# Nanobody design review: a bacterial nucleotidyltransferase domain-containing protein

The target is a bacterial nucleotidyltransferase domain-containing protein, or possibly one domain of it.

Target sequence: MVENQTGQPDQAEPRRYDALAAAEHIPEMVDRIVAAFDPAKIILFGSHARGDAHRWSDVDLLVVFDEAVDIREMTVAIRRVLRDIPAPKDIVVTDTAHLAEHGREIGTVFRPALRTGRVLYERT

Starting nanobody, numbered sequentially along the chain: QVQLQESGGGLVQAGGSLRLSCAASGNIRALQLMGWYRQAPGKEREFVAAIFISGFTTYADSVKGRFTISRDNAKNTVYLQMNSLKPEDTAVYYCASNGRKYWGQGTQVTVSS

In silico complex, binder last:
Amino acid sequence: MVENQTGQPDQAEPRRYDALAAAEHIPEMVDRIVAAFDPAKIILFGSHARGDAHRWSDVDLLVVFDEAVDIREMTVAIRRVLRDIPAPKDIVVTDTAHLAEHGREIGTVFRPALRTGRVLYERT
Amino acid sequence: QVQLQESGGGLVQAGGSLRLSCAASGNIRALQLMGWYRQAPGKEREFVAAIFISGFTTYADSVKGRFTISRDNAKNTVYLQMNSLKPEDTAVYYCASNGRKYWGQGTQVTVSS
């Protein structure tokens, strides 16, 4: 427990200043998403995947499904199962076909996720 | 069905090192996230370290810089190298397969001052 992290500020809710390294929570995030939604793949991207994250950097996850899903509703559902994990998160939902079609487009999150991301889960 | 077997625990003086092993057998292709957890007497089981299918690793802050998790895919074995051990590291250490809820029996690590 990092005591100096608790002497703090207040974000309006419980002190999870000691959500110490967002990276400590990645295993639980992956486990919950897989158990609840059975995606085809989960890819970590962004600063945590590059190795240059700070303690408060968002955990950026690309969650890929075999078939098209309602992206807005699925994103909400995923965020709901992760709600009590005290780490900042950025959840992007897609499917295999959409990723194959748009994964190389400059300016999208898909391109860096495919180029420098780290696969955390892949079904089969 | 997956079986996990830990080994390598024991008694060591503060500042010392131990290497834990977790051998996996059974349907090992299901093992994409392997990890170590520990439980001290009177405390809840807590996360120690994990290694993902891609080789990405993450650590609890309390062990970062002192513990290293690694994986030997040829032997289906995950290791936890524990250096600079402290009395606070005394616990039963459990190997776990994330997502499959498989746990080993645990191995005792005792760090004496």
């Amino acid at each position: 427990m990092v005591e100096n992290q608790t002497g703090q500020p207040d974000q309006a809710e419980p002190r999870r200043y000691d959500a110490l390294a967002a990276a400590e929570h990645i295993p639980e995030m992956v486990d919950r998403i897989v158990a609840a939604f059975d995606p085809a793949k989960i890819i970590l991207f962004g600063s945590h995947a590059r190795g240059d994250a700070h303690r408060w950097s968002d955990v950026d996850l690309l969650v890929v499904f075999d078939e098209a899903v309602d992206i807005r509703e699925m994103t909400v559902a995923i965020r709901r199962v992760l709600r009590d994990i005290p780490a900042p998160k950025d959840i992007v939902v897609t499917d295999t076909a959409h990723l194959a079609e748009h994964g190389r487009e400059i300016g999208t999150v898909f391109r860096p996720a495919l180029r420098t991301g780290r696969v955390l889960y892949e079904r089969t | 069905q997956v079986q996990l077997q830990e080994s390598g625990g024991g008694l060591v003086q503060a500042g010392g090192s131990l290497r834990l092993s977790c051998a996996a057998s059974g349907n090992i292709r299901a093992l994409q996230l392997m990890g170590w957890y520990r439980q001290a007497p009177g405390k809840e089981r807590e996360f120690v370290a994990a290694i993902f299918i891609s080789g990405f690793t993450t650590y609890a802050d309390s062990v970062k810089g002192r513990f290293t998790i690694s994986r030997d895919n040829a032997k289906n074995t995950v290791y936890l190298q524990m250096n600079s051990l402290k009395p606070e590291d005394t616990a039963v250490y459990y190997c776990a397969s994330n997502g499959r809820k498989y746990w080993g029996q645990g191995t005792q690590v005792t760090v004496s001052s």

All structures and binding effects described here are computed, and none has been measured.

## Step 1: Gly55Thr, Phe56Ile, Tyr59Asn

With Gly55Thr, Phe56Ile and Tyr59Asn in CDR2, the nanobody scores far below the starting design. Its Phe56 originally rests against target Leu44, Arg118 and Leu120, while Gly55 and Tyr59 only graze the target. The variant has no reliable predicted pose. Losing the aromatic ring is a plausible cause, but the edits cannot be separated. The start remains the working design.

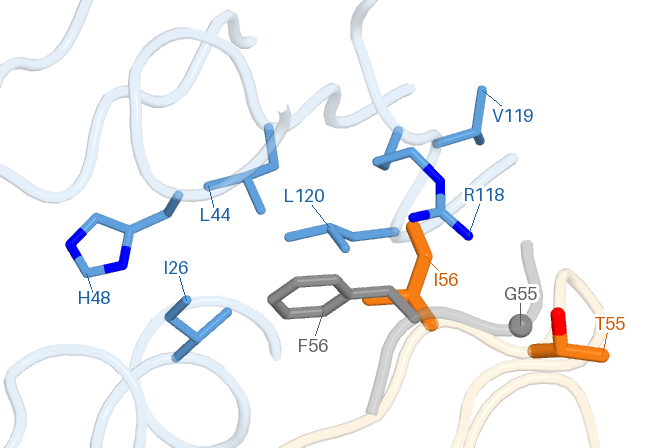
Phe56Ile and Gly55Thr overlaid on the earlier pose near target Leu44, Arg118 and Leu120, with old side chains gray, new ones orange and target residues blue. Here and below, any dashes link polar atoms that lie close in one sampled model; a bond that most other predictions lack is treated as absent in the text.

## Step 2: Ser54Trp

Ser54Trp is strongly disfavored by the calculation and is dropped. This CDR2 serine lies against a target strand, hydrogen bonding to the backbone of Val119 and, through its own backbone, to Arg118. Tryptophan lacks the hydroxyl and is probably too bulky for so close an approach, though no dependable pose confirms this.

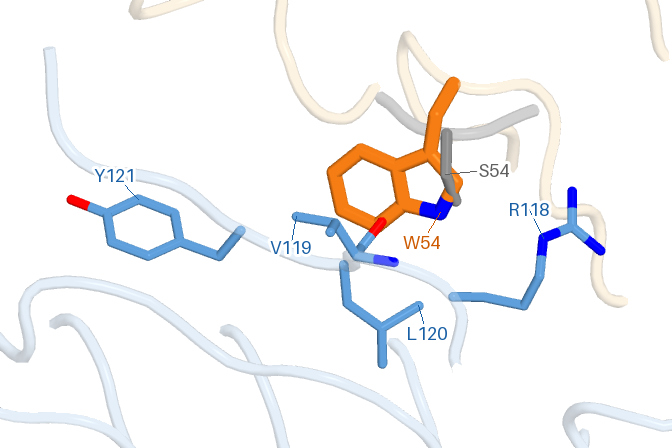
Ser54Trp overlaid on the earlier pose beside target Arg118 through Tyr121.

## Step 3: Phe52Leu, Thr58Gln

The variant carrying Phe52Leu and Thr58Gln is predicted to bind much more weakly and is set aside. In CDR2, Phe52 covers a hydrophobic patch of target Ile26, Pro27, Val30 and Leu120, while Thr58 meets target Pro27 and hydrogen bonds to the Ala23 backbone. The new contacts are uncertain: leucine may underfill the patch, or glutamine may be too long for its site.

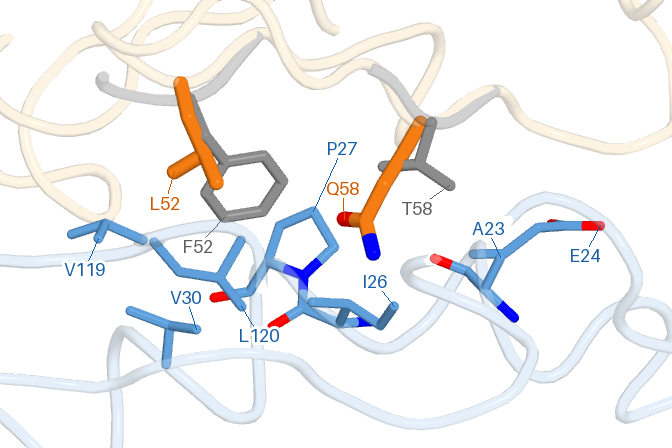
Phe52Leu and Thr58Gln on the earlier pose, with target Ala23, Ile26, Pro27, Val30 and Leu120.

## Step 4: Ser54Leu, Gly55Phe, Asn98His

Together, Ser54Leu, Gly55Phe and Asn98His score far below the working design. Leucine cannot make the serine's side-chain hydrogen bond to target Val119, phenylalanine adds bulk near target Arg118, and histidine replaces a CDR3 residue that touches target Asp31. The complex is not confidently modelled, and any of the three could contribute.

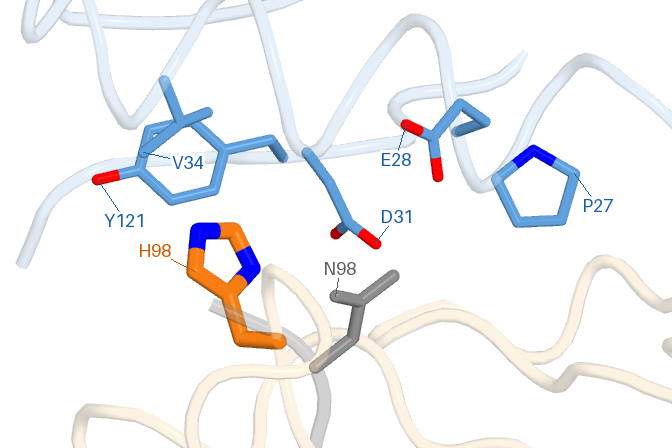
Asn98His with target Pro27, Glu28, Asp31 and Val34.

## Step 5: Ala50Val

Ala50Val is expected to give a much weaker binder and is not kept. The methyl group of this CDR2 alanine sits against Pro27 on a target helix. Valine adds only two carbons yet leaves no convincing pose, which suggests there is little room for branching here.

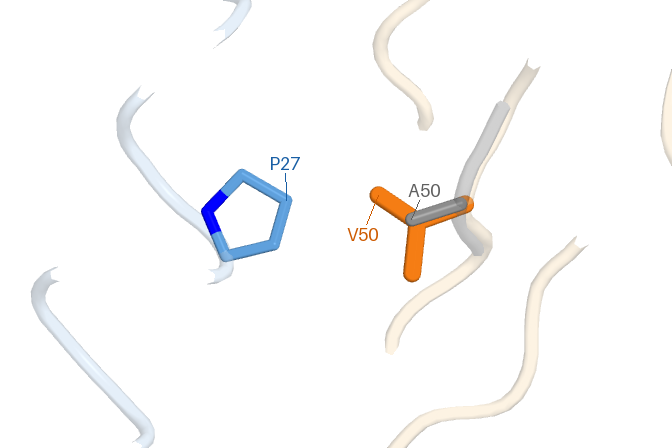
Ala50Val beside target Pro27.

## Step 6: Gln32Leu, Asn98Ile, Gly99Tyr

The calculation strongly disfavors Gln32Leu with Asn98Ile and Gly99Tyr. Gln32 in CDR1 leans on target Tyr121 and hydrogen bonds to the Glu122 backbone, a bond that a leucine side chain cannot make. In CDR3, Asn98 and the Gly99 backbone engage target Asp31. With both loops altered and no trustworthy pose, the cause is unresolved.

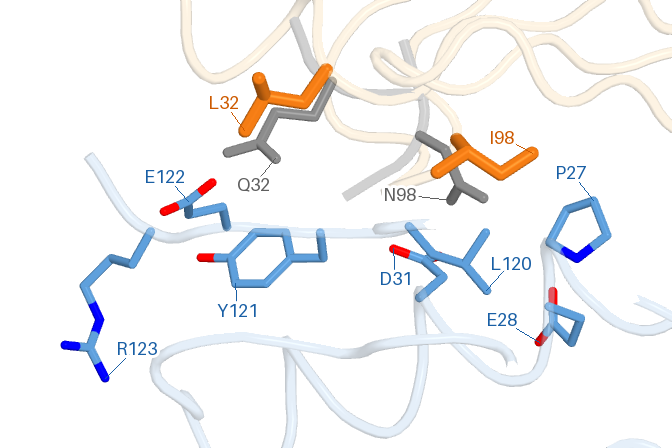
Gln32Leu and Asn98Ile on the earlier pose, near target Asp31, Tyr121 and Glu122.

## Step 7: Ile28Ser

Ile28Ser is predicted to bind more tightly and enters the working design. Neither residue at this CDR1 position keeps a consistent contact with the target. Elsewhere, binder Arg29 now lies against target Arg123, and binder Arg100 gains a salt bridge with target Glu28. The benefit appears indirect, perhaps through a change in how the loop settles.

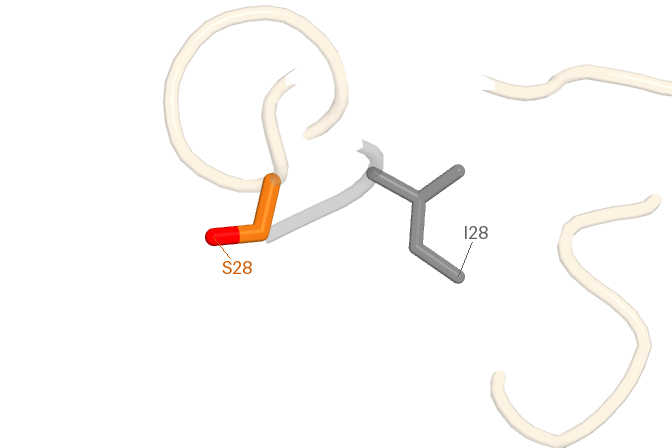
Ile28Ser, with no target residue near enough to draw.

## Step 8: Leu33Met, Phe56Ile

Leu33Met plus Phe56Ile scores far below the new working design. Leu33 in CDR1 contacts target Pro27, and Phe56 spans target Ile26, Leu44, Arg118 and Leu120. The variant cannot be placed reliably. Both replacements are hydrophobic, so shape probably matters. The edit shared with step 1 casts suspicion on Phe56Ile without isolating it.

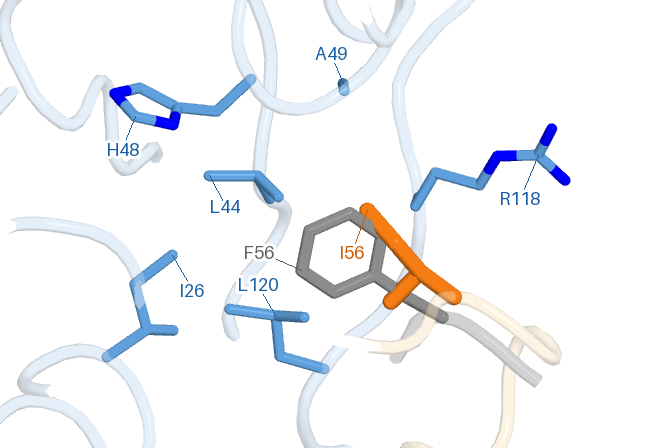
Phe56Ile among target Ile26, Leu44, His48, Arg118 and Leu120.

## Step 9: Thr58Val

Thr58Val scores about level with the working design, so threonine stays. Both side chains rest on target Ala23, and the threonine hydrogen bond seen at the start is already absent. Valine has nearly the same shape, suggesting that the hydroxyl is dispensable here.

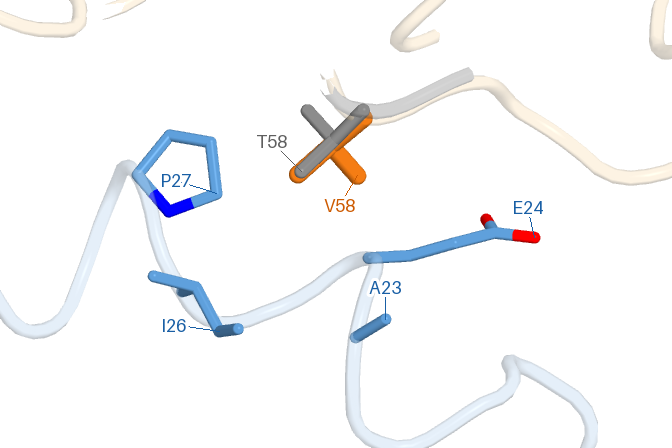
Thr58Val beside target Ala23, Glu24, Ile26 and Pro27.

## Step 10: Ala50Ser, Phe56Leu

With Ala50Ser and Phe56Leu, the nanobody is expected to be a much weaker binder, and neither edit is kept. Serine adds polarity where Ala50 now just brushes target Pro27, and leucine removes the ring lying on target Leu44 and Leu120. No clear pose emerges, and either change could spoil the nonpolar fit.

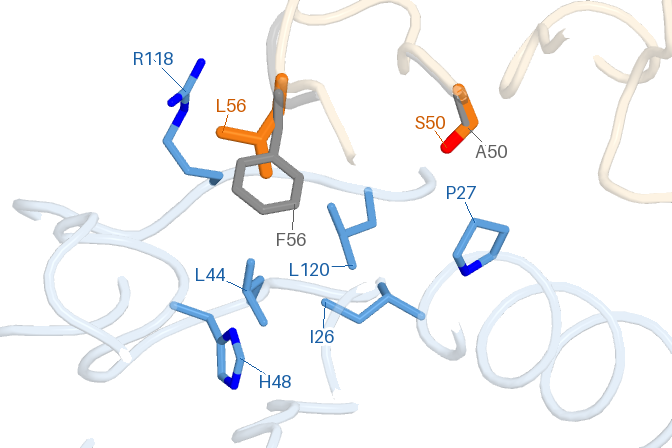
Phe56Leu and Ala50Ser on the earlier pose, with target Pro27, Leu44, Arg118 and Leu120.

## Step 11: Ile53Val, Tyr59Pro, Arg100Met

The combination of Ile53Val, Tyr59Pro and Arg100Met is neither favored nor disfavored, and the working design stands. Valine preserves the contact with target Val119, and proline, like tyrosine, only skims target Glu24. Methionine loses the arginine's salt bridge to target Glu28 and backbone hydrogen bond to Asp31. Those bonds may contribute little, unless the other edits offset their loss.

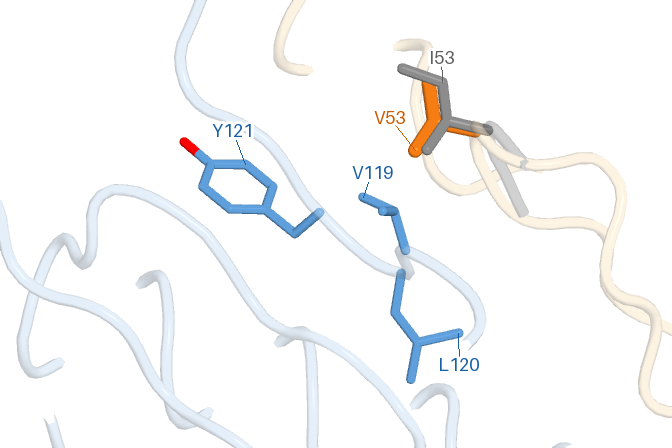
Ile53Val with target Val119, Leu120 and Tyr121.

## Step 12: Ala50Arg, Phe52Leu, Gly99Ser

Much weaker binding is predicted for Ala50Arg, Phe52Leu and Gly99Ser together. Arginine brings a long, charged chain to the apparently tight space by target Pro27, and leucine offers less cover for the adjoining hydrophobic patch. Serine might alter the backbone that bonds to target Asp31. Without a credible pose, these remain competing explanations.

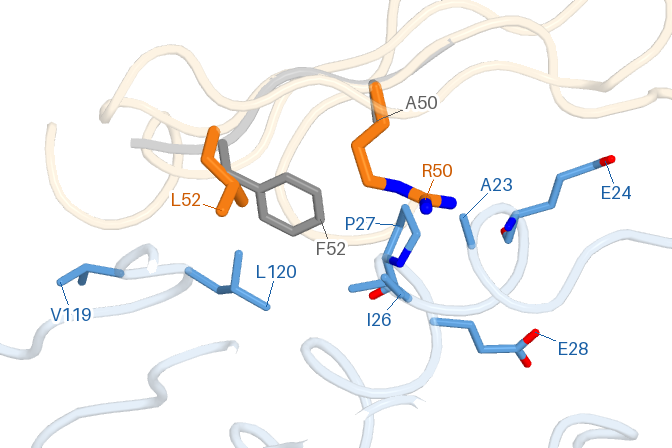
Phe52Leu and Ala50Arg on the earlier pose, near target Glu24, Ile26, Pro27 and Leu120.

## Step 13: Arg29Tyr, Ser54Leu, Tyr59His

Arg29Tyr, Ser54Leu and Tyr59His are strongly disfavored as a set. Arg29 in CDR1 forms a salt bridge with target Asp38 and lies along Tyr121 and Arg123, despite the latter's like charge. The edits remove both the charge for that bridge and the binder's Ser54 hydroxyl, either of which seems more important than the marginal Tyr59 contact. The variant's placement is uncertain.

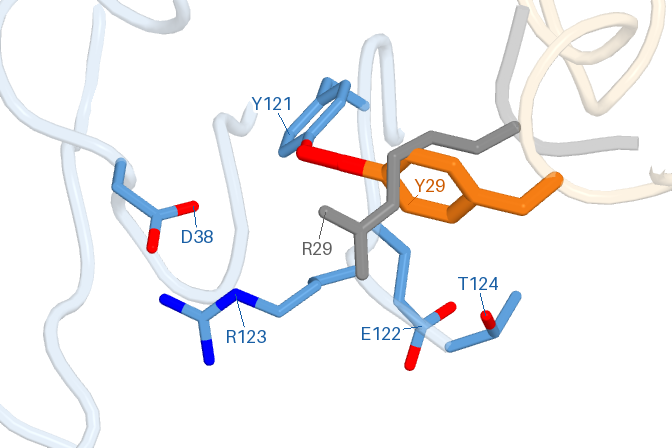
Arg29Tyr near target Asp38, Tyr121 and Arg123.

## Step 14: Phe52Trp

Phe52Trp alone scores far below the working design. Phenylalanine fits between Ile26, Pro27 and Val30 on the target helix and Leu120 on the strand, whereas tryptophan yields no reliable complex. Aromatic character seems insufficient, probably because the larger ring does not fit.

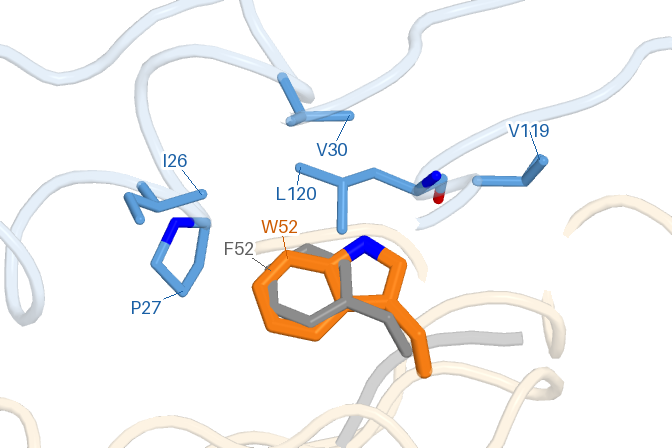
Phe52Trp with target Ile26, Pro27, Val30 and Leu120.

## Step 15: Phe56Leu

On its own, Phe56Leu is predicted to bind far more weakly, so this edit could account for step 10 without help from Ala50Ser. The flat ring reaches across target Ile26, Leu44, Arg118 and Leu120. Leucine gives no dependable pose and likely cannot cover the same surface.

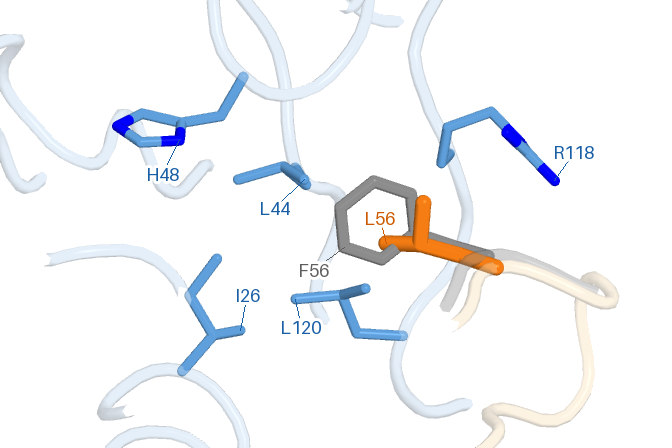
Phe56Leu among target Ile26, Leu44, His48, Arg118 and Leu120.

## Step 16: Phe52Gly, Gly55Ser, Phe56Arg

The calculation heavily disfavors Phe52Gly with Gly55Ser and Phe56Arg. Both binder rings that contact target Ile26 and Leu120 are gone, one replaced by no side chain and the other by a charged one. No convincing pose remains. Lost hydrophobic packing is the likely cause, and the serine's share is unknown.

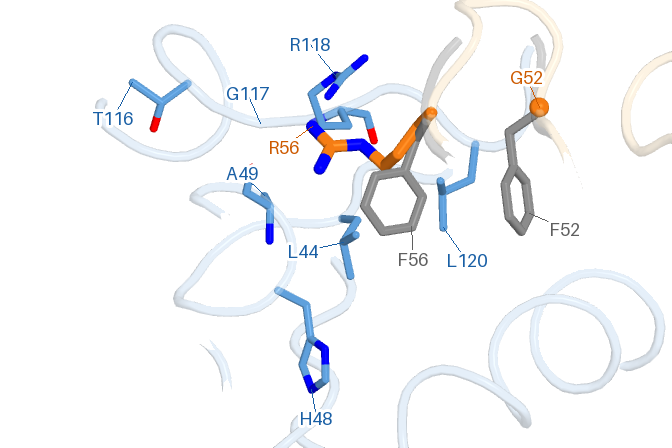
Phe56Arg and Phe52Gly on the earlier pose, with target Leu44, His48, Arg118 and Leu120.

## Step 17: Asn98Ile, Gly99Arg

Asn98Ile with Gly99Arg is expected to make a much stronger binder, and both join the working design. Where Gly99 offers a backbone hydrogen bond to target Asp31, arginine forms a salt bridge with it and lies against both Asp31 and Val34. Ile98 only grazes target Pro27. The binder meanwhile loses its Arg29 packing on target Arg123 and its Arg100 bridge to target Glu28.

The new contacts point to position 99, although neither edit is tested alone. Asn98Ile also appears in step 6, so that loss more likely involves its partners.

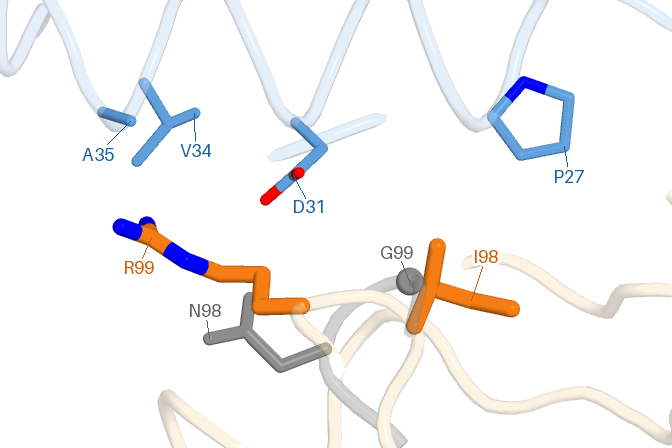
Gly99Arg and Asn98Ile with target Pro27, Asp31, Val34 and Ala35.

## Step 18: Thr58Asn

Thr58Asn scores far below the working design and is discarded. Threonine sits against target Ala23, while the asparagine variant cannot be positioned with confidence. Since valine is tolerated and glutamine belongs to a disfavored pair, the site seems to prefer a compact, beta-branched side chain to an amide.

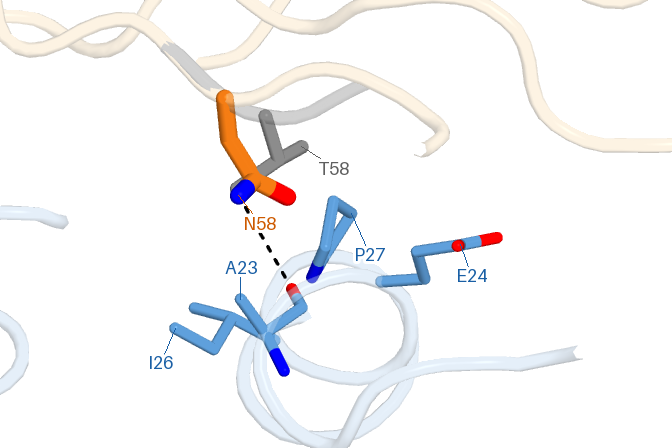
Thr58Asn beside target Ala23, Glu24, Ile26 and Pro27.

## Step 19: Gly55Asp, Thr58Val, Arg99Leu

Gly55Asp, Thr58Val and Arg99Leu are together favored by the calculation and carried forward. Leu99 gives up the salt bridge but lies against target Asp31 and Tyr121, and binder Ile98 now reaches Asp31 too. Val58 rests on target Pro27 instead of Ala23. Asp55 might complement the charge of target Arg118, but their contact is marginal. No single edit can be credited, though position 99 evidently does not need a positive charge in this combination.

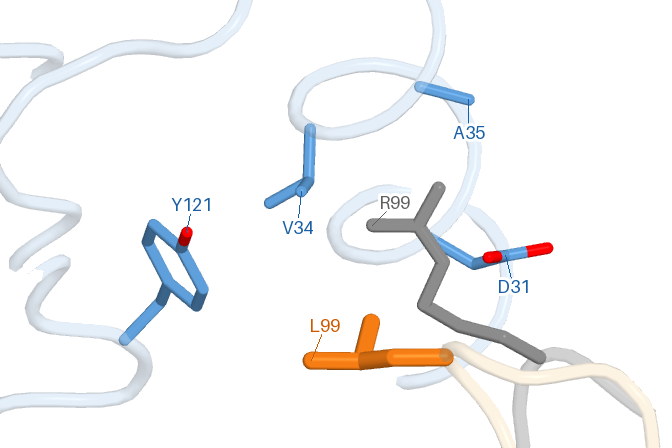
Arg99Leu with target Asp31, Val34, Ala35 and Tyr121.

## The final design

The design from step 19 is the best overall and scores far above the start, from which it differs by Ile28Ser, Gly55Asp, Thr58Val, Asn98Ile and Gly99Leu. Its interface is confidently predicted and includes a salt bridge from binder Lys101 to target Asp31.

Final sequence: QVQLQESGGGLVQAGGSLRLSCAASGNSRALQLMGWYRQAPGKEREFVAAIFISDFTVYADSVKGRFTISRDNAKNTVYLQMNSLKPEDTAVYYCASILRKYWGQGTQVTVSS

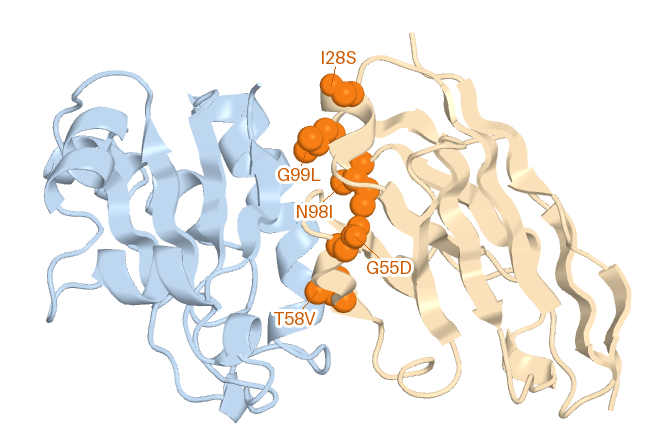
The whole final complex, with the target pale blue, the binder pale orange and side chains that differ from the start as orange spheres.

## What this target wants from a binder

The predictions favor a closely fitted CDR2, with phenylalanine at both 52 and 56 covering the target surface formed by Ile26, Pro27, Val30, Leu44 and Leu120. Around these rings they favor a small alanine at 50, an aliphatic residue at 53, serine at 54 to hydrogen bond with the target strand, and valine or threonine at 58. In CDR1, Arg29 and Gln32 supply polar contacts to target Asp38, Tyr121 and Glu122 and look worth keeping, though neither is edited alone.

Predicted gains accompany serine at binder position 28, outside the contact surface, and isoleucine at 98 with arginine or leucine at 99, near target Asp31. Aspartate at 55 is accepted as part of a favored combination.

The clearest changes to avoid, by these predictions, are added bulk at binder positions 50 and 54, a larger ring at 52, loss of the ring at 56 and an amide at 58. Even substitutions that look conservative can be costly in this part of the interface.